The target is a cupin type-2 domain-containing protein from Pseudomonadota, or possibly one domain of it. Its binding site is made mostly of β-strands, with many aliphatic side chains and some polar and charged ones among them. The binder is an 85-residue minibinder. All structures and outcomes here are computed, not measured, and real binding may differ.

Target sequence: MPGPGETSLAIYDFPPDTVMQNPTDVGQMIEELGGALPGLFECFEPDHPGMHTTPTIDYGILLQGELWLELDNGEQKLIRPGEIVIQRGTRHAWRNKSDQIARALFVMIGMKRD

Starting binder: VRVYIIDEDNKLHEKELEIEDGQLKIPNPIEDDDDDDDDDHVRLVPVLTIDYDDDGNSLKLKVIRKEVDDDGNYKVLSRNTFYVQ

The predicted pose of the binder on its target:
């Protein structure tokens, strides 16, 4: 995870949720993310796969496909290519309900903790 | 360009931003009007600018972090430029 005032950029290819229905595969994906971005794995909730909260300002830009942004209250919003999501350390998940790979770019800026 | 901003209560707000001269400037998501714990003459303000090319095949992202005092003066702390294809 980027420290306070640091900036990180990552591009993720999200497989369809049907590919990720196996709990073992989801656990492996999260573990691999934690290896690439130390501290990220610990932000994911083991009881709610995909739900995570990071101490970062996130700018998410959907490049290809479609993703649903799932929020804390269960609300889901369809994000289309070219659209941007801005988050400030909020609990969320990305869901790919399509049958195609979705590609998104994330810029993460580390925040000071209170 | 449609931009969705999630506030601290996990509420989604939609905004339509316009591209000017091939650039999209993202509003400051941390902006707070008149915060009283602000002896704080300085706030950290992230600014993201996205430059689109003509084909839409590549993006240039500029991330600038500023310290902004309560008079509106600012000092650039960092600049990061990313090229994405």
């Amino acid at each position: 995870m980027p420290g306070p005032g640091e900036t990180s950029l990552a591009i993720y290819d999200f497989p369809p949720d049907t590919v990720m229905q196996n709990p073992t595969d989801v656990g492996q994906m999260i573990e691999e993310l934690g290896g690439a971005l130390p501290g990220l794995f610990e932000c994911f909730e083991p009881d709610h796969p995909g739900m995570h909260t990071t101490p970062t300002i996130d700018y998410g830009i959907l490049l290809q496909g479609e993703l649903w942004l799932e929020l804390d209250n269960g609300e889901q919003k369809l994000i289309r290519p070219g659209e941007i999501v801005i988050q400030r350390g909020t609990r969320h998940a990305w869901r790919n309900k399509s049958d195609q790979i979705a590609r998104a770019l994330f810029v993460m800026i580390g925040m000071k903790r209170d | 360009v449609r931009v969705y901003i999630i506030d601290e209560d996990n509420k989604l707000h939609e905004k339509e931003l316009e591209i000017e001269d091939g650039q999209l400037k993202i509003p400051n998501p941390i902006e707070d009007d008149d915060d009283d714990d602000d002896d704080d003459h300085v706030r950290l303000v992230p600014v993201l600018t996205i430059d689109y090319d003509d084909d839409g095949n590549s993006l240039k992202l500029k991330v600038i972090r500023k310290e902004v005092d309560d008079d509106g003066n600012y000092k650039v702390l960092s600049r990061n430029t990313f090229y994405v294809q």

Each step modifies the best design so far, which I call the parent sequence, and is compared with it.

The first step is Pro29Leu + Val84Lys. Pro29, in a binder loop, rests on the target's Tyr59, Ile86 and Arg88, while Val84, in the sixth strand, touches the target's Leu105. The way I see it, the pair is a predicted loss for binding, and it is dropped. Leu29 makes no lasting contact, and Lys84 moves to the target's Ile11. Giving up two nonpolar contact points is the likely cost, though I cannot apportion it.

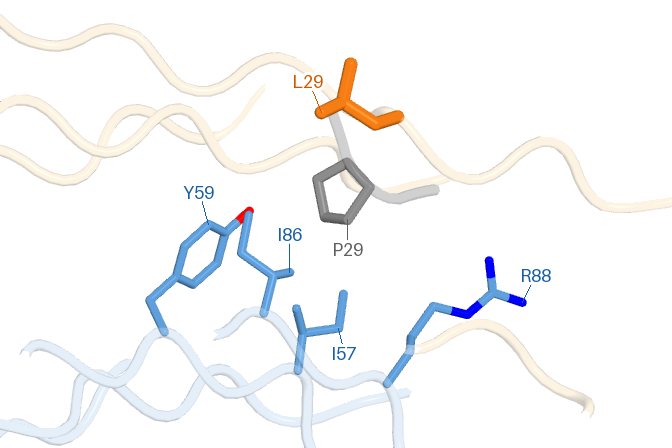
Pro29Leu, with the old side chain gray, the new one orange and the target's Ile57, Tyr59, Ile86 and Arg88 blue. In every panel, a dashed line is a polar contact in that particular model; the description keeps to bonds found in a majority of the models.

Next comes Glu14Asp + Phe82Tyr. Glu14, in the second strand, forms a salt bridge with the target's Lys77, and Phe82, in the sixth, lies on the target's Thr7 and Leu9. The predicted effect is neutral, so the parent sequence stands. The shorter Asp14 loses the bridge, while Tyr82 keeps its packing and hydrogen-bonds to the Thr7 backbone. Either these changes cancel or neither matters much.

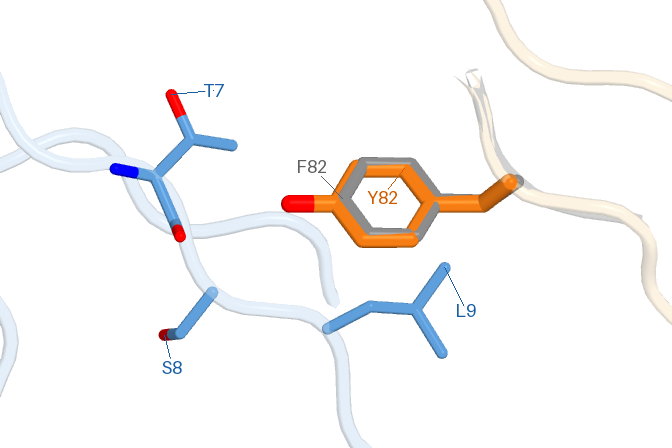
Phe82Tyr beside the target's Thr7, Ser8 and Leu9.

In Val3Ile + Asp7Thr + Leu24Val, first-strand Val3 sits against the target's Ile84 and Ile86, whereas Asp7 and Leu24 only graze the target's Thr90 and Ile84, respectively. This variant shows essentially unchanged binding in the model and is not kept. Ile3 holds Ile84 alone, Thr7 stays marginal and Val24 loses touch. The binder's Asn10 and Pro29 each lose a hydrogen bond, apparently at little cost.

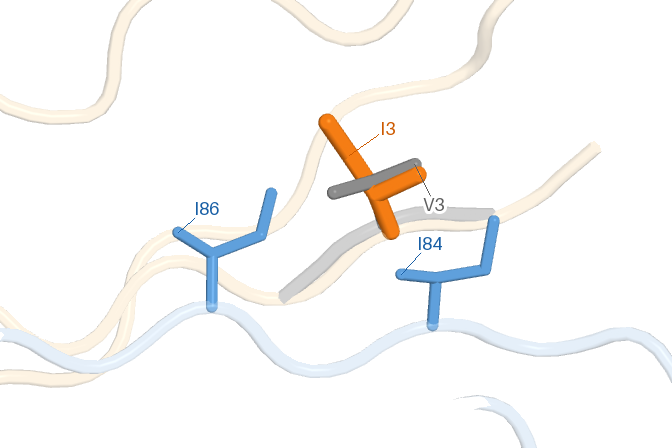
Val3Ile with the target's Ile84 and Ile86.

Val3Phe puts an aromatic ring in place of the valine on those two target isoleucines. If tested, it is expected to come out behind the parent sequence, and it is discarded. Phe3 still touches both, and the binder's Asn10 loses the same contacts as in the previous step, so the contacts do not explain the result. I suspect the ring is too bulky where the binder's first strand pairs with the target.

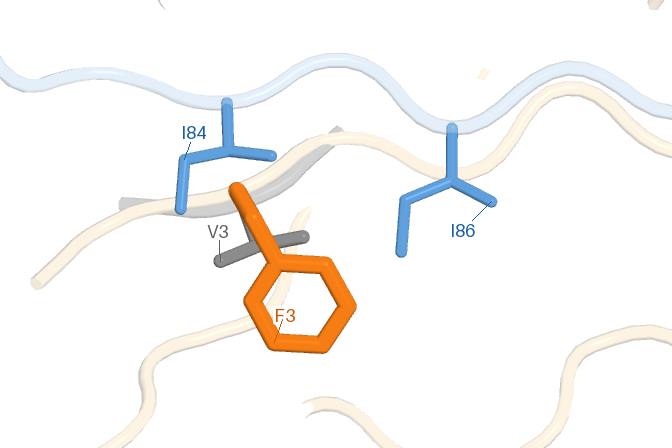
Val3Phe with the target's Ile84 and Ile86.

Ile6Val + Asn10Gly shortens two side chains. First-strand Ile6 contacts the target's Leu69, Leu71, Gln87 and Thr90; second-strand Asn10 touches the target's Asp72 and Thr90 and hydrogen-bonds to the Arg91 backbone. Predicted affinity holds steady, and the parent sequence remains. Val6 loses only Leu69 and keeps its backbone bond to the target's Ile86, which may be enough. Gly10 hardly reaches the target, suggesting that the asparagine contributes little.

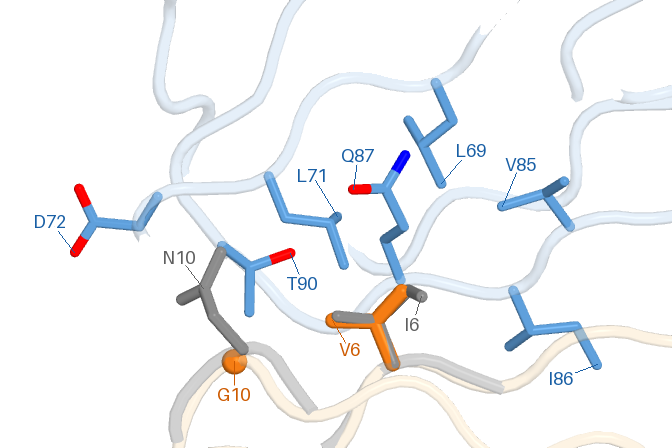
Ile6Val + Asn10Gly near the target's Leu69, Leu71, Asp72, Gln87 and Thr90.

Asn10Ile + Glu14Gln replaces that asparagine, next to the target's Asp72, and removes the charge paired with the target's Lys77. I read this as a non-event for predicted binding, and neither swap is retained. Ile10 leans on the target's Leu71 and Asp72 and makes a backbone hydrogen bond to Asn73, while Gln14 just brushes Lys77. Again the salt bridge seems dispensable.

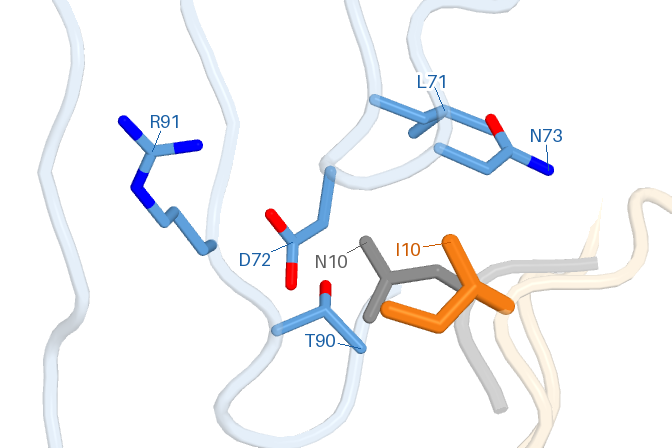
Asn10Ile among the target's Leu71, Asp72, Asn73, Thr90 and Arg91.

Arg65Val alters the fifth strand, where the arginine lies against the target's Gly5 and hydrogen-bonds to its backbone. The computed effect on binding is favorable, and this becomes the parent sequence. Val65 gives up the hydrogen bond but contacts both Gly5 and the target's Ile109, and the binder's Val63 and Leu44 reach the target's Val107 and Met111, respectively. A compact, strand-favoring hydrophobe probably suits this nonpolar surface better than a long, charged chain.

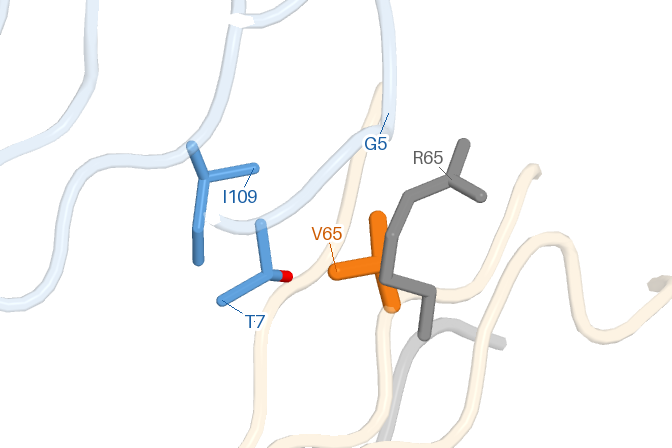
Arg65Val with the target's Gly5, Thr7 and Ile109.

Val42Glu + Pro46Met + Leu48Phe all fall in the fourth strand. Val42 skims the target's Lys112, Pro46 nestles against the target's Ile57, Tyr59 and Ile109, and Leu48 also rests on Tyr59. The variant shows greatly reduced binding in the prediction and is set aside. Glu42 finds no stable partner, Met46 trades Ile57 and Ile109 for Val107, and Phe48 scarcely meets Tyr59. Larger side chains may spoil the fit here, but no one swap can be blamed.

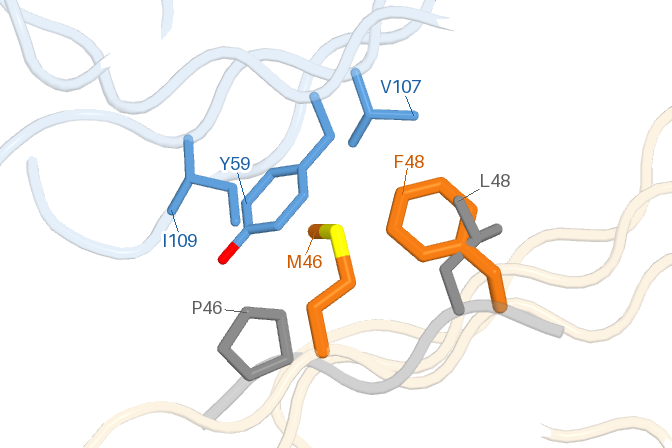
Pro46Met + Leu48Phe near the target's Tyr59, Val107 and Ile109, with the old binder laid onto the new pose.

With Leu12Pro + Glu14Arg + Ile30Phe, two second-strand residues that contact the target's Lys77 change, along with a loop isoleucine that now only grazes the target's Arg88. This combination should come out ahead, by the prediction, and all three swaps are carried forward. Pro12 touches the target's Leu71, Glu75 and Lys77, Arg14 has no persistent contact, and Phe30 spreads over the target's Ile57, Ile86 and Arg88. The broader packing is a plausible cause, although no swap is isolated.

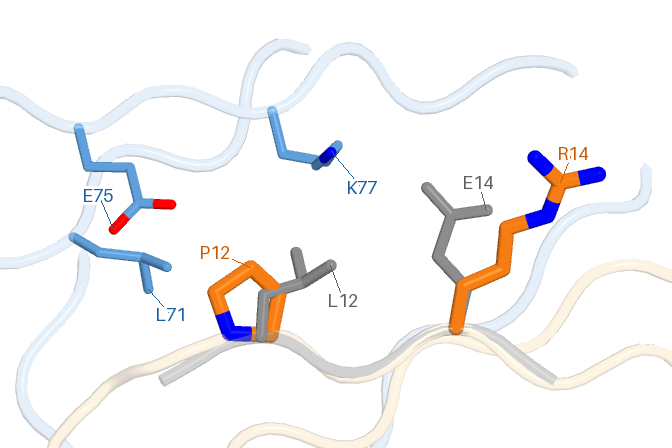
Leu12Pro + Glu14Arg near the target's Leu71, Glu75 and Lys77.

Then comes Ile6Thr + Phe30Ile + Pro46Ala. Ile6 sits among the target's Leu69, Leu71, Val85, Gln87 and Thr90, Phe30 covers the patch just described, and Pro46 touches the target's Ile57 and Tyr59. Modelled affinity falls, so the parent sequence is kept. Thr6 gains hydrogen bonds but loses Leu69 and Val85, Ile30 disengages, and Ala46 loses Ile57 while making a backbone bond to Tyr59. The new polar bonds apparently fail to repay the lost packing.

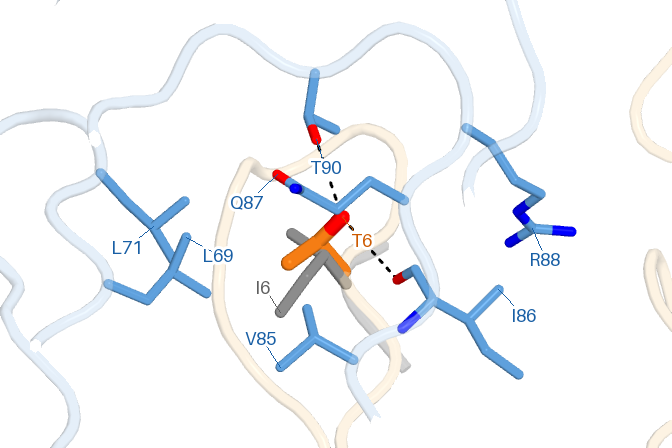
Ile6Thr among the target's Leu69, Leu71, Val85, Ile86, Gln87 and Thr90.

Pro12Ile replaces the proline lying on the target's Leu71, Glu75 and Lys77. To my eye the prediction shows no real change in binding, and proline stays. Ile12 keeps Leu71 and Lys77 but misses Glu75, which suggests that the proline ring itself is not essential.

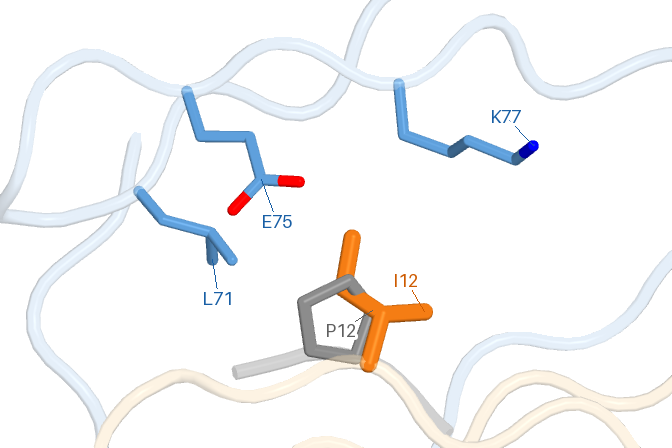
Pro12Ile with the target's Leu71, Glu75 and Lys77.

Tyr4Trp + Val47Phe enlarges two residues. Tyr4 contacts the target's Lys77, Ile79 and Val85 and pairs its backbone with Ile84 and Ile86; fourth-strand Val47 is at the fringe of the target's Tyr59. The expected effect on binding is neutral, and the pair is not adopted. Trp4 reproduces the tyrosine's contacts and Phe47 remains peripheral, so the extra bulk seems to buy nothing.

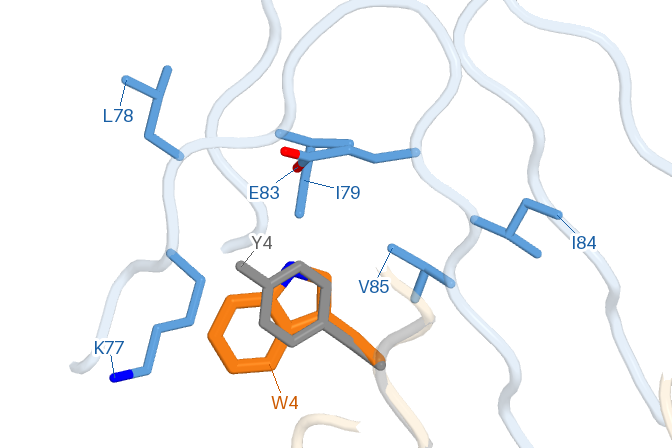
Tyr4Trp with the target's Lys77, Ile79, Ile84 and Val85.

Pro46Trp changes only the proline against the target's Ile57 and Tyr59. The variant shows weaker predicted binding and is dropped. Trp46 keeps Ile57 and reaches the target's Gly5 and Ile109, but leaves Tyr59. Since the variants with methionine or alanine here also fell behind, albeit with other swaps, I infer that proline's particular shape fits this spot.

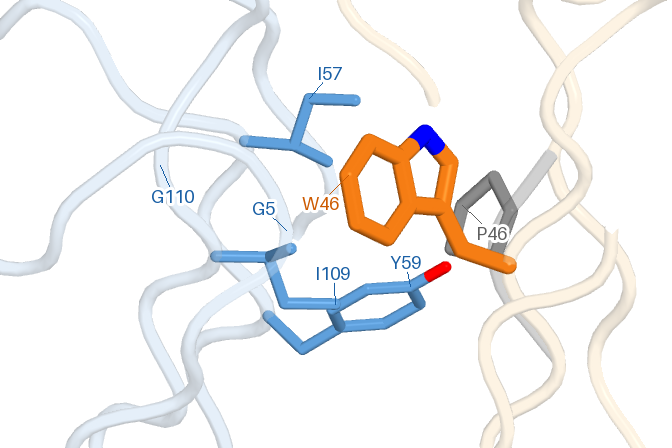
Pro46Trp with the target's Gly5, Ile57, Tyr59 and Ile109.

In Arg2Lys + Asn10Asp, Arg2 starts out salt-bridged to the target's Glu83, and Asn10 touches the target's Leu71, Asp72 and Arg91 backbone. If tested, the pair is predicted to come out level with the parent sequence, which therefore stands. Lys2 loses the bridge but preserves its backbone pairing with the target's Ile84, and Asp10 brings a like charge close to Asp72. Solvent may screen these charges enough to make both changes cheap.

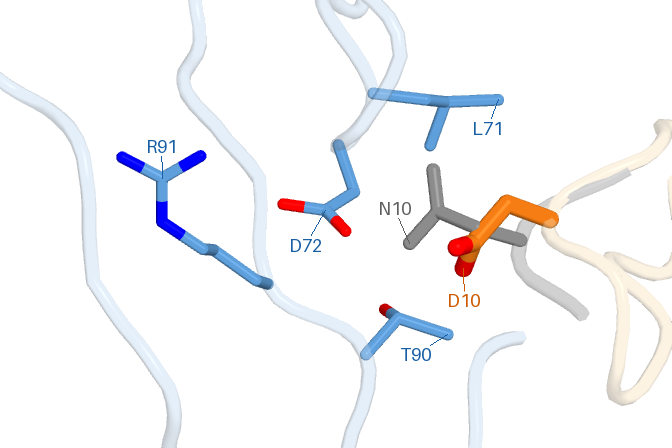
Asn10Asp near the target's Leu71, Asp72, Thr90 and Arg91.

Phe30Tyr + Phe82Tyr adds a hydroxyl to each of two rings, one on the target's Ile57, Ile86 and Arg88, the other on its Thr7 and Leu9. Computed affinity stays about the same, and both phenylalanines remain. Tyr30 keeps Ile57 and Arg88, while Tyr82 keeps Leu9 and hydrogen-bonds to Thr7. The ring seems to matter more than its tip.

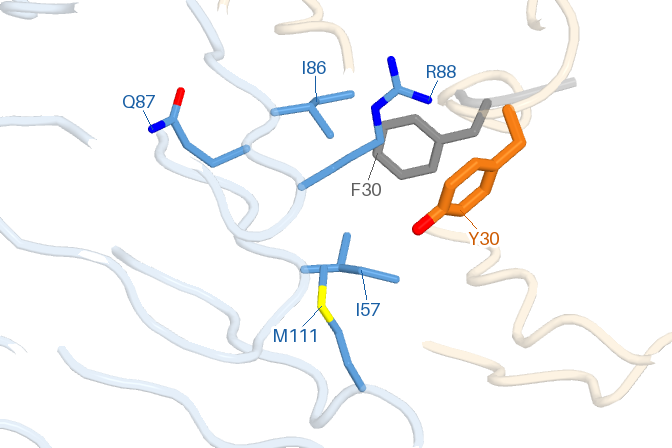
Phe30Tyr with the target's Ile57, Ile86, Gln87 and Arg88.

Asp33Tyr + Asp34Glu falls in the binder's acidic loop, where Asp33 forms a salt bridge with the target's Arg88 and Asp34 has no regular partner. As I see it, this is a predicted gain for binding, and both swaps are kept. Glu34 takes over the bridge, Tyr33 only brushes Arg88, and the binder's Phe30 adds the target's Gln87. The longer glutamate may reach the arginine more comfortably, but the two swaps cannot be separated.

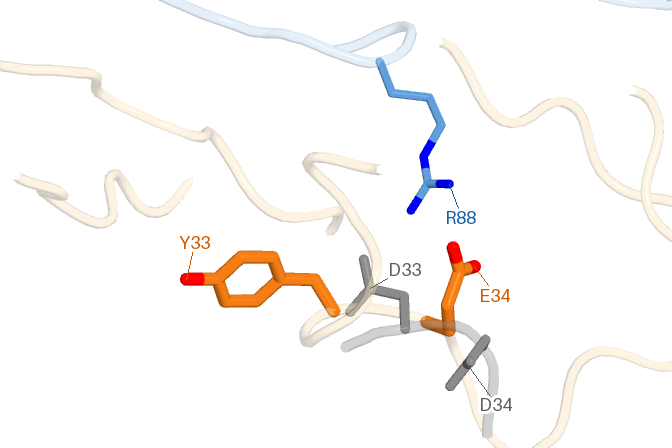
Asp33Tyr + Asp34Glu beside the target's Arg88.

That variant is the best of the run, carrying Leu12Pro + Glu14Arg + Ile30Phe + Asp33Tyr + Asp34Glu + Arg65Val. It is predicted to bind far better than the start, with a confidently modelled interface.

Final binder: VRVYIIDEDNKPHRKELEIEDGQLKIPNPFEDYEDDDDDDHVRLVPVLTIDYDDDGNSLKLKVIVKEVDDDGNYKVLSRNTFYVQ

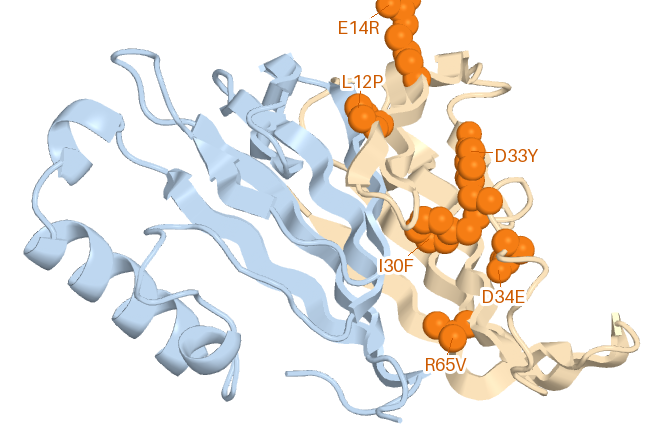
The whole final complex, with the target pale blue, the binder pale orange and side chains that differ from the start as orange spheres.

For this target, the predictions favor a binder whose residues 2, 4 and 6 pair through the backbone with the target's Ile84 and Ile86. Along that strand they prefer a small branched aliphatic at 3, accept tyrosine or tryptophan at 4, and suit isoleucine or valine at 6. Over the target's Ile57, Tyr59, Ile86 and Arg88, the better designs have prolines at 29 and 46, leucine at 48, an aromatic at 30 and a nearby acid for Arg88. Farther along, valine at 65 meets the target's Ile109, an aromatic at 82 covers Leu9, and valine at 84 rests on Leu105. Binder positions 10 and 14 look permissive, and the salt bridges to the target's Lys77 and Glu83 seem optional. The predictions argue against large rings at 3 or 46, a return to arginine at 65 and, less certainly because those swaps came in groups, exchanging nonpolar packing for polar side chains at 6 or 84.